# Minibinder designs against a Methylobacterium GAF domain-containing protein

The target is a GAF domain-containing protein from Methylobacterium.

Target sequence: MDRSQVKLEEAHHRLLRVRSLDELVIVLRETARQIAGSDGIAVVLRDGAFCRYVAEDAVGPLWRGQRFPLEACISGWAMLNRQPAVVPDIERDPRVPAWAYKAASMRSLVMVPIGAPVPVAALGSYWCTFVEPDPDTVQRLQALADMATAALTRLHFAVA

Starting binder sequence: MSESDKESLREYLKQMMGKGASKEETRNLLRRISPEYLAGVKEYAADEDNSEAREFFSDFFDF

Modelled complex:
Amino acid sequence: MDRSQVKLEEAHHRLLRVRSLDELVIVLRETARQIAGSDGIAVVLRDGAFCRYVAEDAVGPLWRGQRFPLEACISGWAMLNRQPAVVPDIERDPRVPAWAYKAASMRSLVMVPIGAPVPVAALGSYWCTFVEPDPDTVQRLQALADMATAALTRLHFAVA
Amino acid sequence: MSESDKESLREYLKQMMGKGASKEETRNLLRRISPEYLAGVKEYAADEDNSEAREFFSDFFDF
Repeated sequence: MDRSQVKLEEAHHRLLRVRSLDELVIVLRETARQIAGSDGIAVVLRDGAFCRYVAEDAVGPLWRGQRFPLEACISGWAMLNRQPAVVPDIERDPRVPAWAYKAASMRSLVMVPIGAPVPVAALGSYWCTFVEPDPDTVQRLQALADMATAALTRLHFAVA
Repeated sequence: MSESDKESLREYLKQMMGKGASKEETRNLLRRISPEYLAGVKEYAADEDNSEAREFFSDFFDF
């Protein structure tokens, strides 16, 4: 079993046991980069009409602590459209504010929304190269997002 | 728009300007965002104390 699959199984086990949104975010931050095999990941929470970047694990600083309008960032696009965004070239995708990615040296990304029926979070994975993320990588990220969605649903009914 | 939302929008616009968003990128944003946020951008750019913003956004609004 390869390292990304082992890490996905670890994330699954941990997500079944999270007792709060904060714990869910920690699991994603600690596991998602190895699951994706990427140069960075970011965890994003919906905060009204904004995306709030709350956690990251990357080769260099991303956007942790910042808020972007939902309509002005790729995480917002994924949540609003309720579907993943696969972006092989950040500079050629008009949905992505390329100016925001220059300092981070990220060239491609996958953004997967989390939460159902209306997403309230997103997980982003970034690469410093223009290599298209392969279908297996996107599938692993989607599986992780599905596990996180199930955890959110459980937390909502248990805490509400 | 709440005051918290206005402050977050201002912070975003400061980054956009400071990191040198192109005219094409700026146009794409302004066409995509809702009228409430567009009015917030115009308010930010029209602030007499914010000459940098007024210059940056001058091609997109009539002041």

All structures and binding outcomes described here come from computation, not from experiment.

## Design 1: S4E, K19N, Y37S

With S4E, K19N and Y37S, predicted affinity increased greatly over the start. In the binder's first helix, S4 had only grazed target R67, whereas E4 formed salt bridges with target R52 and R67. That pairing probably outweighed the like charge of nearby target D47. N19 still lay against target W99, while S37, in the third helix, gave up the tyrosine's contacts with target A49 and P69. All three edits were carried forward as the working design.

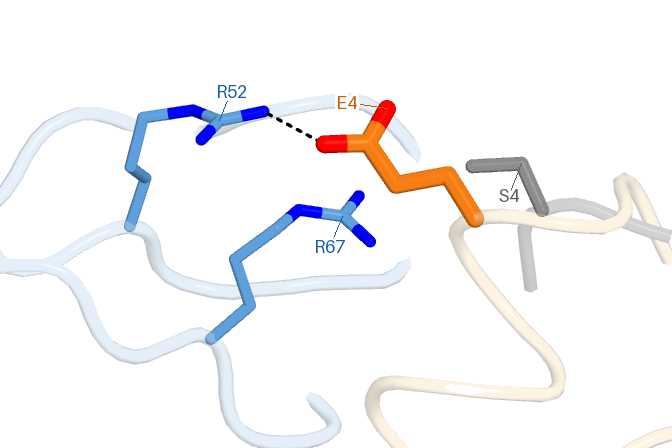
S4E beside target R52 and R67, with the old side chain gray, the new one orange and target residues blue. Throughout, dashed lines are the polar contacts of just the one model drawn; the text goes by what most predictions agree on, which may be fewer bonds.

## Design 2: Y12I, T26I, R32K

Combining Y12I, T26I and R32K put this design behind in the prediction. In the first helix, I12 still met target F68, P69 and W99 but lost the tyrosine's contact and backbone hydrogen bond with A72. Binder L29 also left A72, so that spot may have been poorly covered. In the second helix, K32 bonded to the backbone of target P94 instead of E71, and position 26 stayed off the interface.

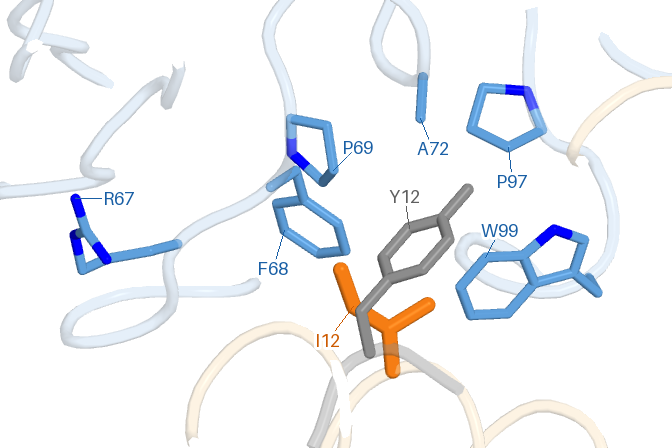
Y12I with target R67, F68, P69, A72, P97 and W99.

## Design 3: L9G, Y12W, G20E, A21R

Predicted affinity decreased sharply with L9G, Y12W, G20E and A21R. The complex could not be modelled reliably, leaving only the old contacts as clues. Glycine may have loosened the first helix, and tryptophan may have crowded the site that binder Y12 filled among target F68, P69, A72 and W99. The loop edits removed a flexible glycine and put a long, charged residue where binder A21 had touched W99.

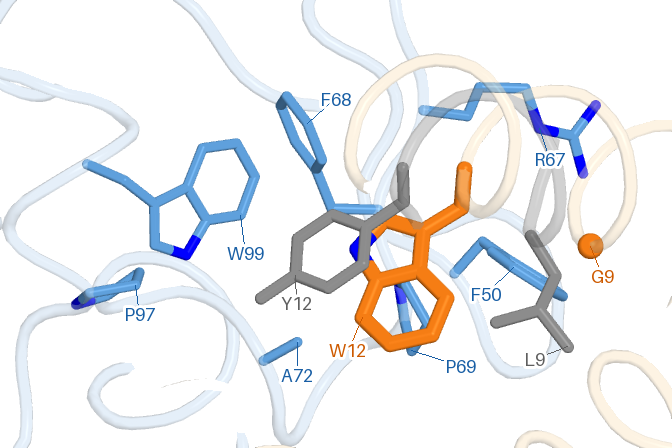
Y12W and L9G with target F50, R67, F68, P69, A72, P97 and W99.

## Design 4: S8Y, M16W, E25R, R32H

The design carrying S8Y, M16W, E25R and R32H came out far behind, with no dependable predicted arrangement. Binder S8 had fitted against target F50 and hydrogen-bonded to R67, and binder M16 had rested on target W99. Large rings may not have fitted either place. The second-helix edits also replaced E25 and R32, which had bonded to the target backbone at A98, W99 and E71.

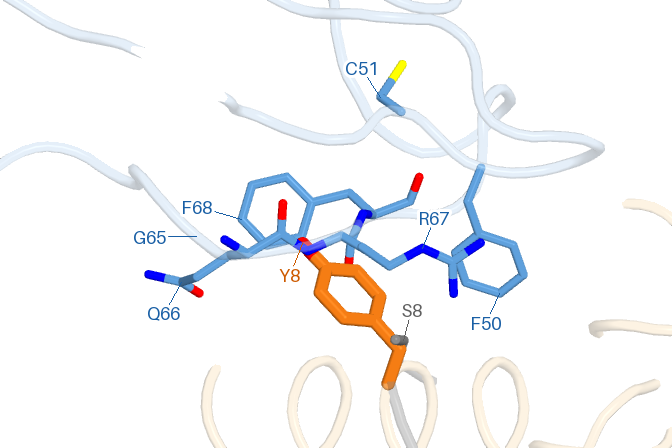
S8Y, laid onto the earlier design's pose, with target F50, C51, G65, Q66, R67 and F68.

## Design 5: E4K, Q15D, N19I, A21R

E4K, Q15D, N19I and A21R together brought a large decrease in predicted affinity. No trustworthy pose emerged. Lysine at binder position 4 would face target R52 and R67 with a like charge, a plausible source of repulsion. The shorter D15 might not reach target Q66 as Q15 had, and the other two edits altered the binder's rim around target W99.

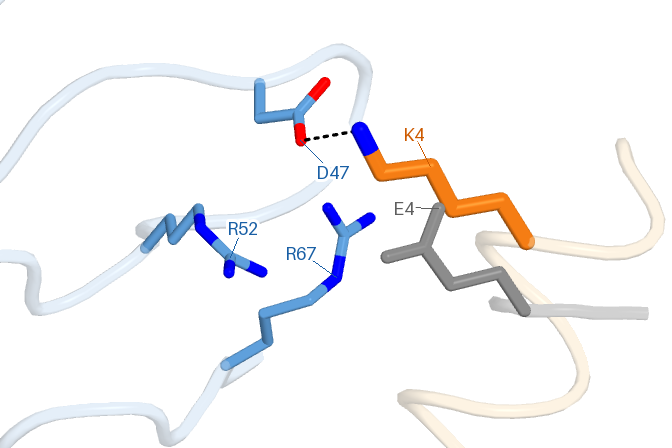
E4K with target D47, R52 and R67.

## Design 6: Y12R, E25S, R32E

With Y12R, E25S and R32E, the binder fell far behind in the prediction. Its placement was again uncertain. R12 would bring a charge into the largely nonpolar patch of target F68, P69, A72 and W99. Binder E32 would put an acid near target E71, and S25 was probably too short to stand in for the glutamate beside target A98 and W99.

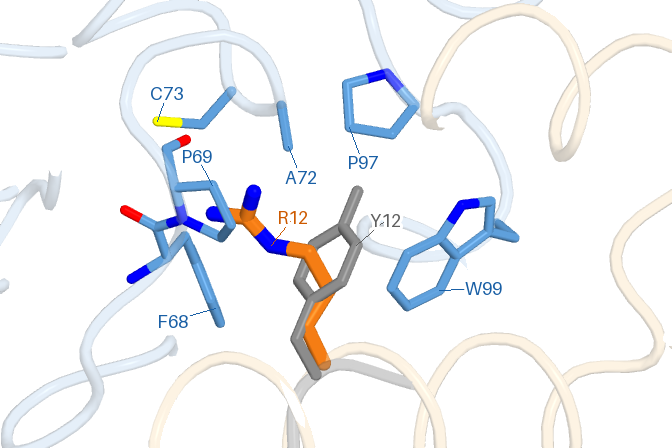
Y12R, laid onto the earlier design's pose, with target F68, P69, A72, C73, P97 and W99.

## Design 7: E4S, E11R, N19S

Predicted affinity dropped steeply after E4S, E11R and N19S. Restoring serine at binder position 4 removed the salt bridges to target R52 and R67, leaving only a faint touch on R67. Binder position 11 remained away from the target, and S19 still contacted target W99. The missing charge pairs were the likeliest explanation, although the edit was not tested alone.

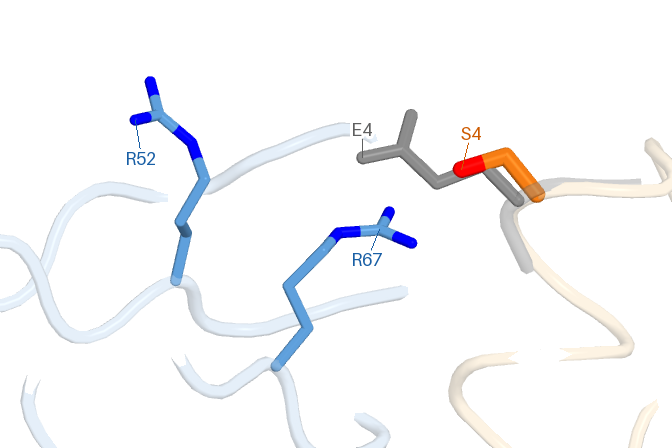
E4S with target R52 and R67.

## Design 8: E4A, E25K, S34E

E4A, E25K and S34E left the design well behind in the prediction, by a wide margin. Alanine forfeited the salt bridges at binder position 4, and loop residue E34 brought a like charge close to target E71. Binder K25 bonded to the backbone of target D93 and V96 instead of A98 and W99, while binder Y12 lost its bond to target A72. The new hydrogen bonds apparently did not repay these costs.

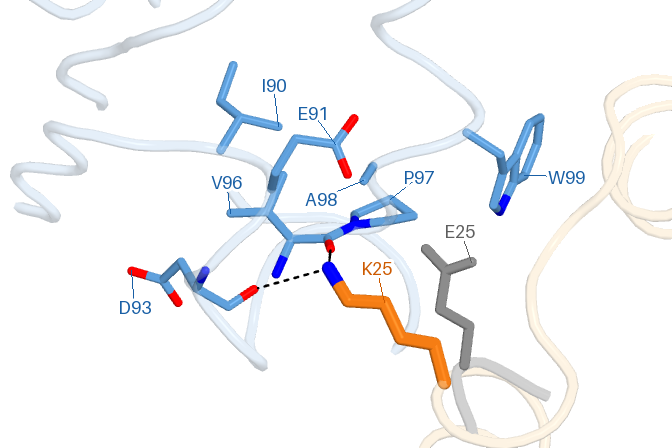
E25K with target I90, E91, D93, V96, P97, A98 and W99.

## Design 9: Y12I, L29Y, R32K, N50Q

Predicted affinity increased with Y12I, L29Y, R32K and N50Q. Binder I12 lay against target F68 and W99. From the second helix, Y29 reached both target A72 and W99, where leucine had met only A72, and K32 touched A72 while bonding to the P94 backbone. Binder N19 now bonded to the W99 backbone, and loop residue Q50 stayed clear of the target.

Design 2 shared two of these edits, which suggests that the larger Y29 compensated for the smaller I12. The two designs also differed at binder positions 26 and 50, so this remained an inference. All four edits entered the working design.

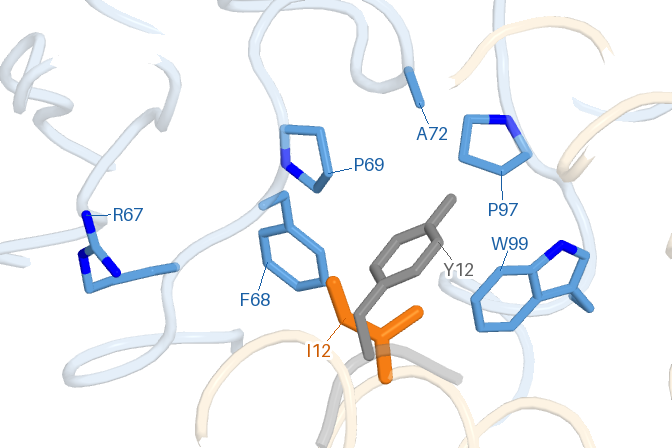
Y12I with target R67, F68, P69, A72, P97 and W99.

## Design 10: R31S, G40V, D49G

The combination of R31S, G40V and D49G came out ahead in the prediction. These binder positions lay in the second helix, the third helix and a loop, and none held a lasting contact with the target before or after. The contacts did not explain the gain, though replacing a helical glycine might have steadied the fold. This became the working design.

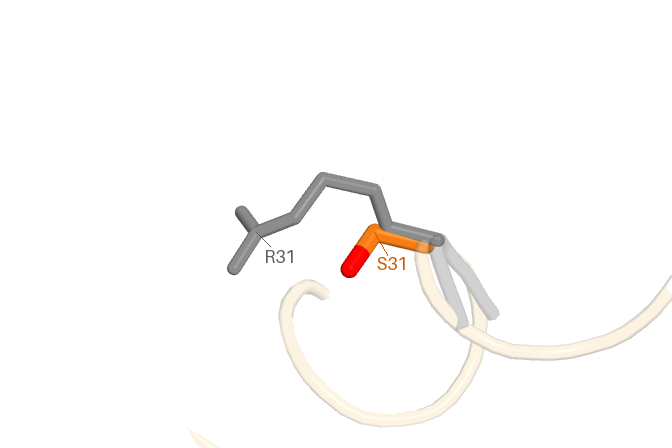
R31S, with no target residue close enough to be drawn.

## Design 11: N19K, Y29F, Y44F

Predicted affinity decreased with N19K, Y29F and Y44F. Binder Y29 had by now spanned target A72, P97 and W99, but F29 kept only A72, hinting that the hydroxyl helped extend or position the ring. Binder K19 traded the asparagine's bond to the W99 backbone for contact with W99 and a bond from its own backbone to target K102. Position 44, in the third helix, remained outside the interface.

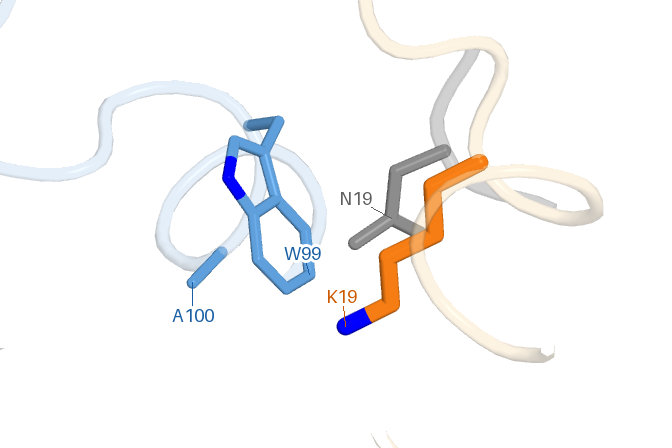
N19K with target W99 and A100.

## Design 12: I12M, N19K, Y29H, E48I

A design with I12M, N19K, Y29H and E48I finished far behind in the prediction. Binder M12 and H29 touched the same target residues as their predecessors, and loop position 48 touched none. K19 again lost the bond to the target W99 backbone, binder S34 lost its bond to target E71, and binder K32 shifted from A72 to E71. These changes only partly explained so large a drop. The flexible methionine and smaller, more polar histidine may have fitted less snugly.

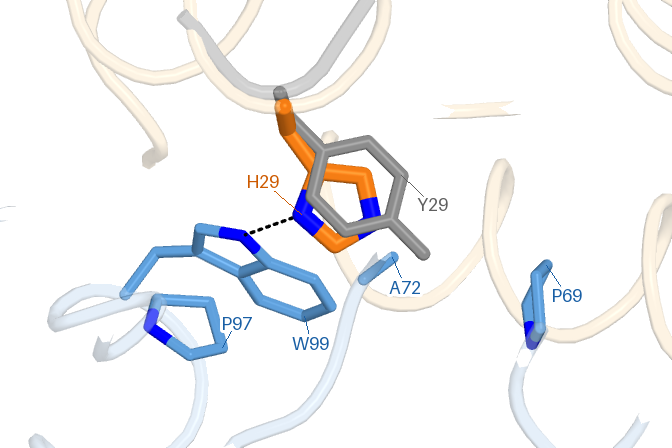
Y29H with target P69, A72, P97 and W99.

## Design 13: E11N, L13A, S51P

E11N, L13A and S51P increased predicted affinity. The first two lay in the binder's first helix and the proline at the start of its fourth. None engaged the target before or after, so the contacts offered no explanation, and any effect was presumably indirect. The working design took on all three edits.

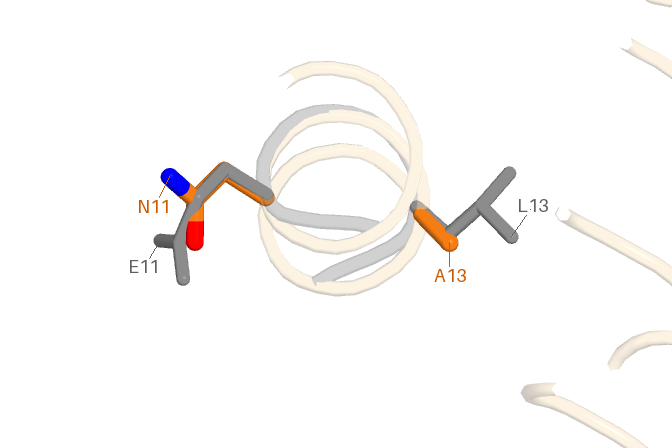
E11N and L13A, with no target residue near enough to be drawn.

## Design 14: L9F, M16L, E25D

With L9F, M16L and E25D, predicted affinity decreased greatly. Binder F9 added target P69 to the leucine's contact with F50, and both L16 and D25 still touched target W99. However, binder S8 lost its hydrogen bond and contact with target R67, and binder Y29 lost P97. Even these conservative edits may have shifted the helices enough to spoil their neighbours' fit.

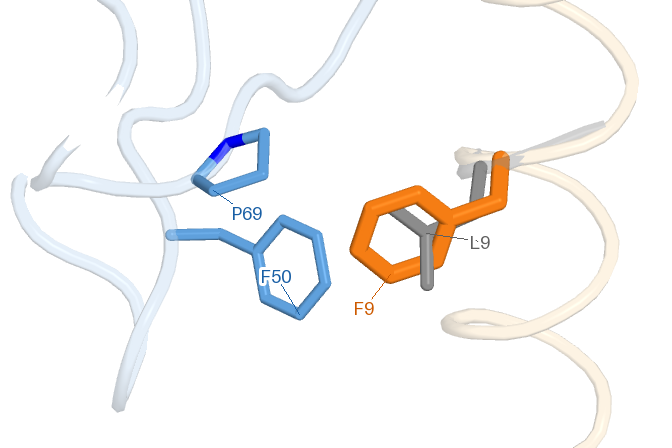
L9F with target F50 and P69.

## Design 15: S8Y, Y29F, K32L

The prediction put S8Y, Y29F and K32L far behind the working design. Binder Y8 touched target R67 but lost the serine's hydrogen bond and its contact with F50. Binder E4 also lost its salt bridge to target R52, as though the ring had pushed the helix away. F29 again reached only target A72, and L32, unable to donate a side-chain hydrogen bond to target P94, merely brushed E71.

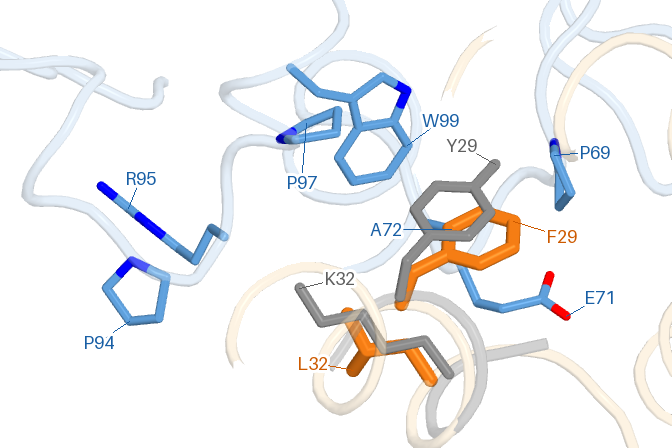
Y29F and K32L with target P69, E71, A72, P94, R95, P97 and W99.

## Design 16: S8I, Q15E, M16S

A large decrease in predicted affinity followed S8I, Q15E and M16S. The binder could not be placed with any certainty. Isoleucine would add bulk beside target F50 and remove the hydroxyl that had bonded to R67. Binder E15 would change the hydrogen-bond partner of target Q66, and S16 would offer target W99 much less nonpolar surface.

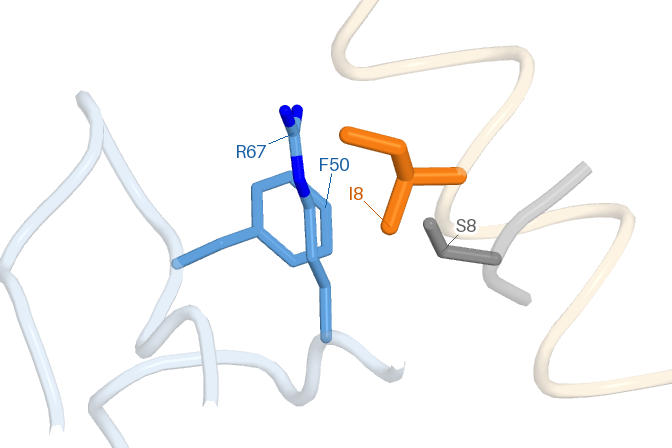
S8I with target F50 and R67.

## Design 17: E4N, I12Q, M16S

With E4N, I12Q and M16S, the design came out far behind in the prediction. Neutral N4 lost the salt bridge to target R52. Binder Q12 bonded to the target R67 backbone and kept F68 but left P69 and W99. S16 still touched W99, while binder S8 lost its bond to R67. New polar contacts seemed a poor exchange for the charge pair and nonpolar cover.

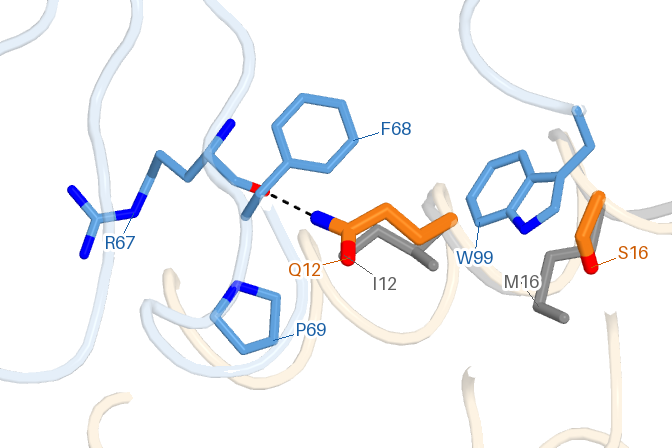
I12Q and M16S with target R67, F68, P69 and W99.

## The best design and what the target favors

Design 13 was the best overall, combining its edits with those of designs 1, 9 and 10. It came out far ahead of the start in the prediction, with a confidently modelled interface.

Final binder sequence: MSEEDKESLRNIAKQMMGNGASKEETRNYLSKISPESLAVVKEYAADEGQPEAREFFSDFFDF

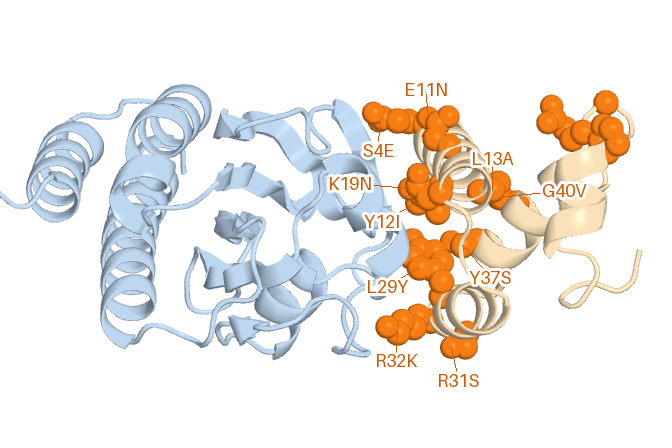
The whole final complex, with the target pale blue, the binder pale orange and side chains that differ from the start as orange spheres.

Because edits always came in groups, preferences at single positions remain inferences. Along the target's strands, the predictions favored binder acids facing the arginines, with E4 paired to R52 and D5 to R67. Every design that replaced E4 fell far behind. Binder position 8 favored a small hydrogen-bonding serine beside target F50 and R67, supported by L9 against F50 and Q15 bonding to Q66.

On the patch formed by target F68, P69, A72, P97 and W99, the predictions favored nonpolar cover from binder I12 together with Y29. Binder M16, A21 and E25 surrounded W99, and N19 bonded to its backbone. At the edge, a long, positive K32 suited the target P94 backbone, while binder I33 met P69 and S34 bonded to E71.

The predictions argued against neutral or positive residues at binder position 4, bulk at 8, polar or charged substitutes for I12, phenylalanine or histidine at 29, and acids near target E71. Designs that replaced M16 or E25 also fared badly. Positions outside the interface were worth varying, since two gains came entirely from them.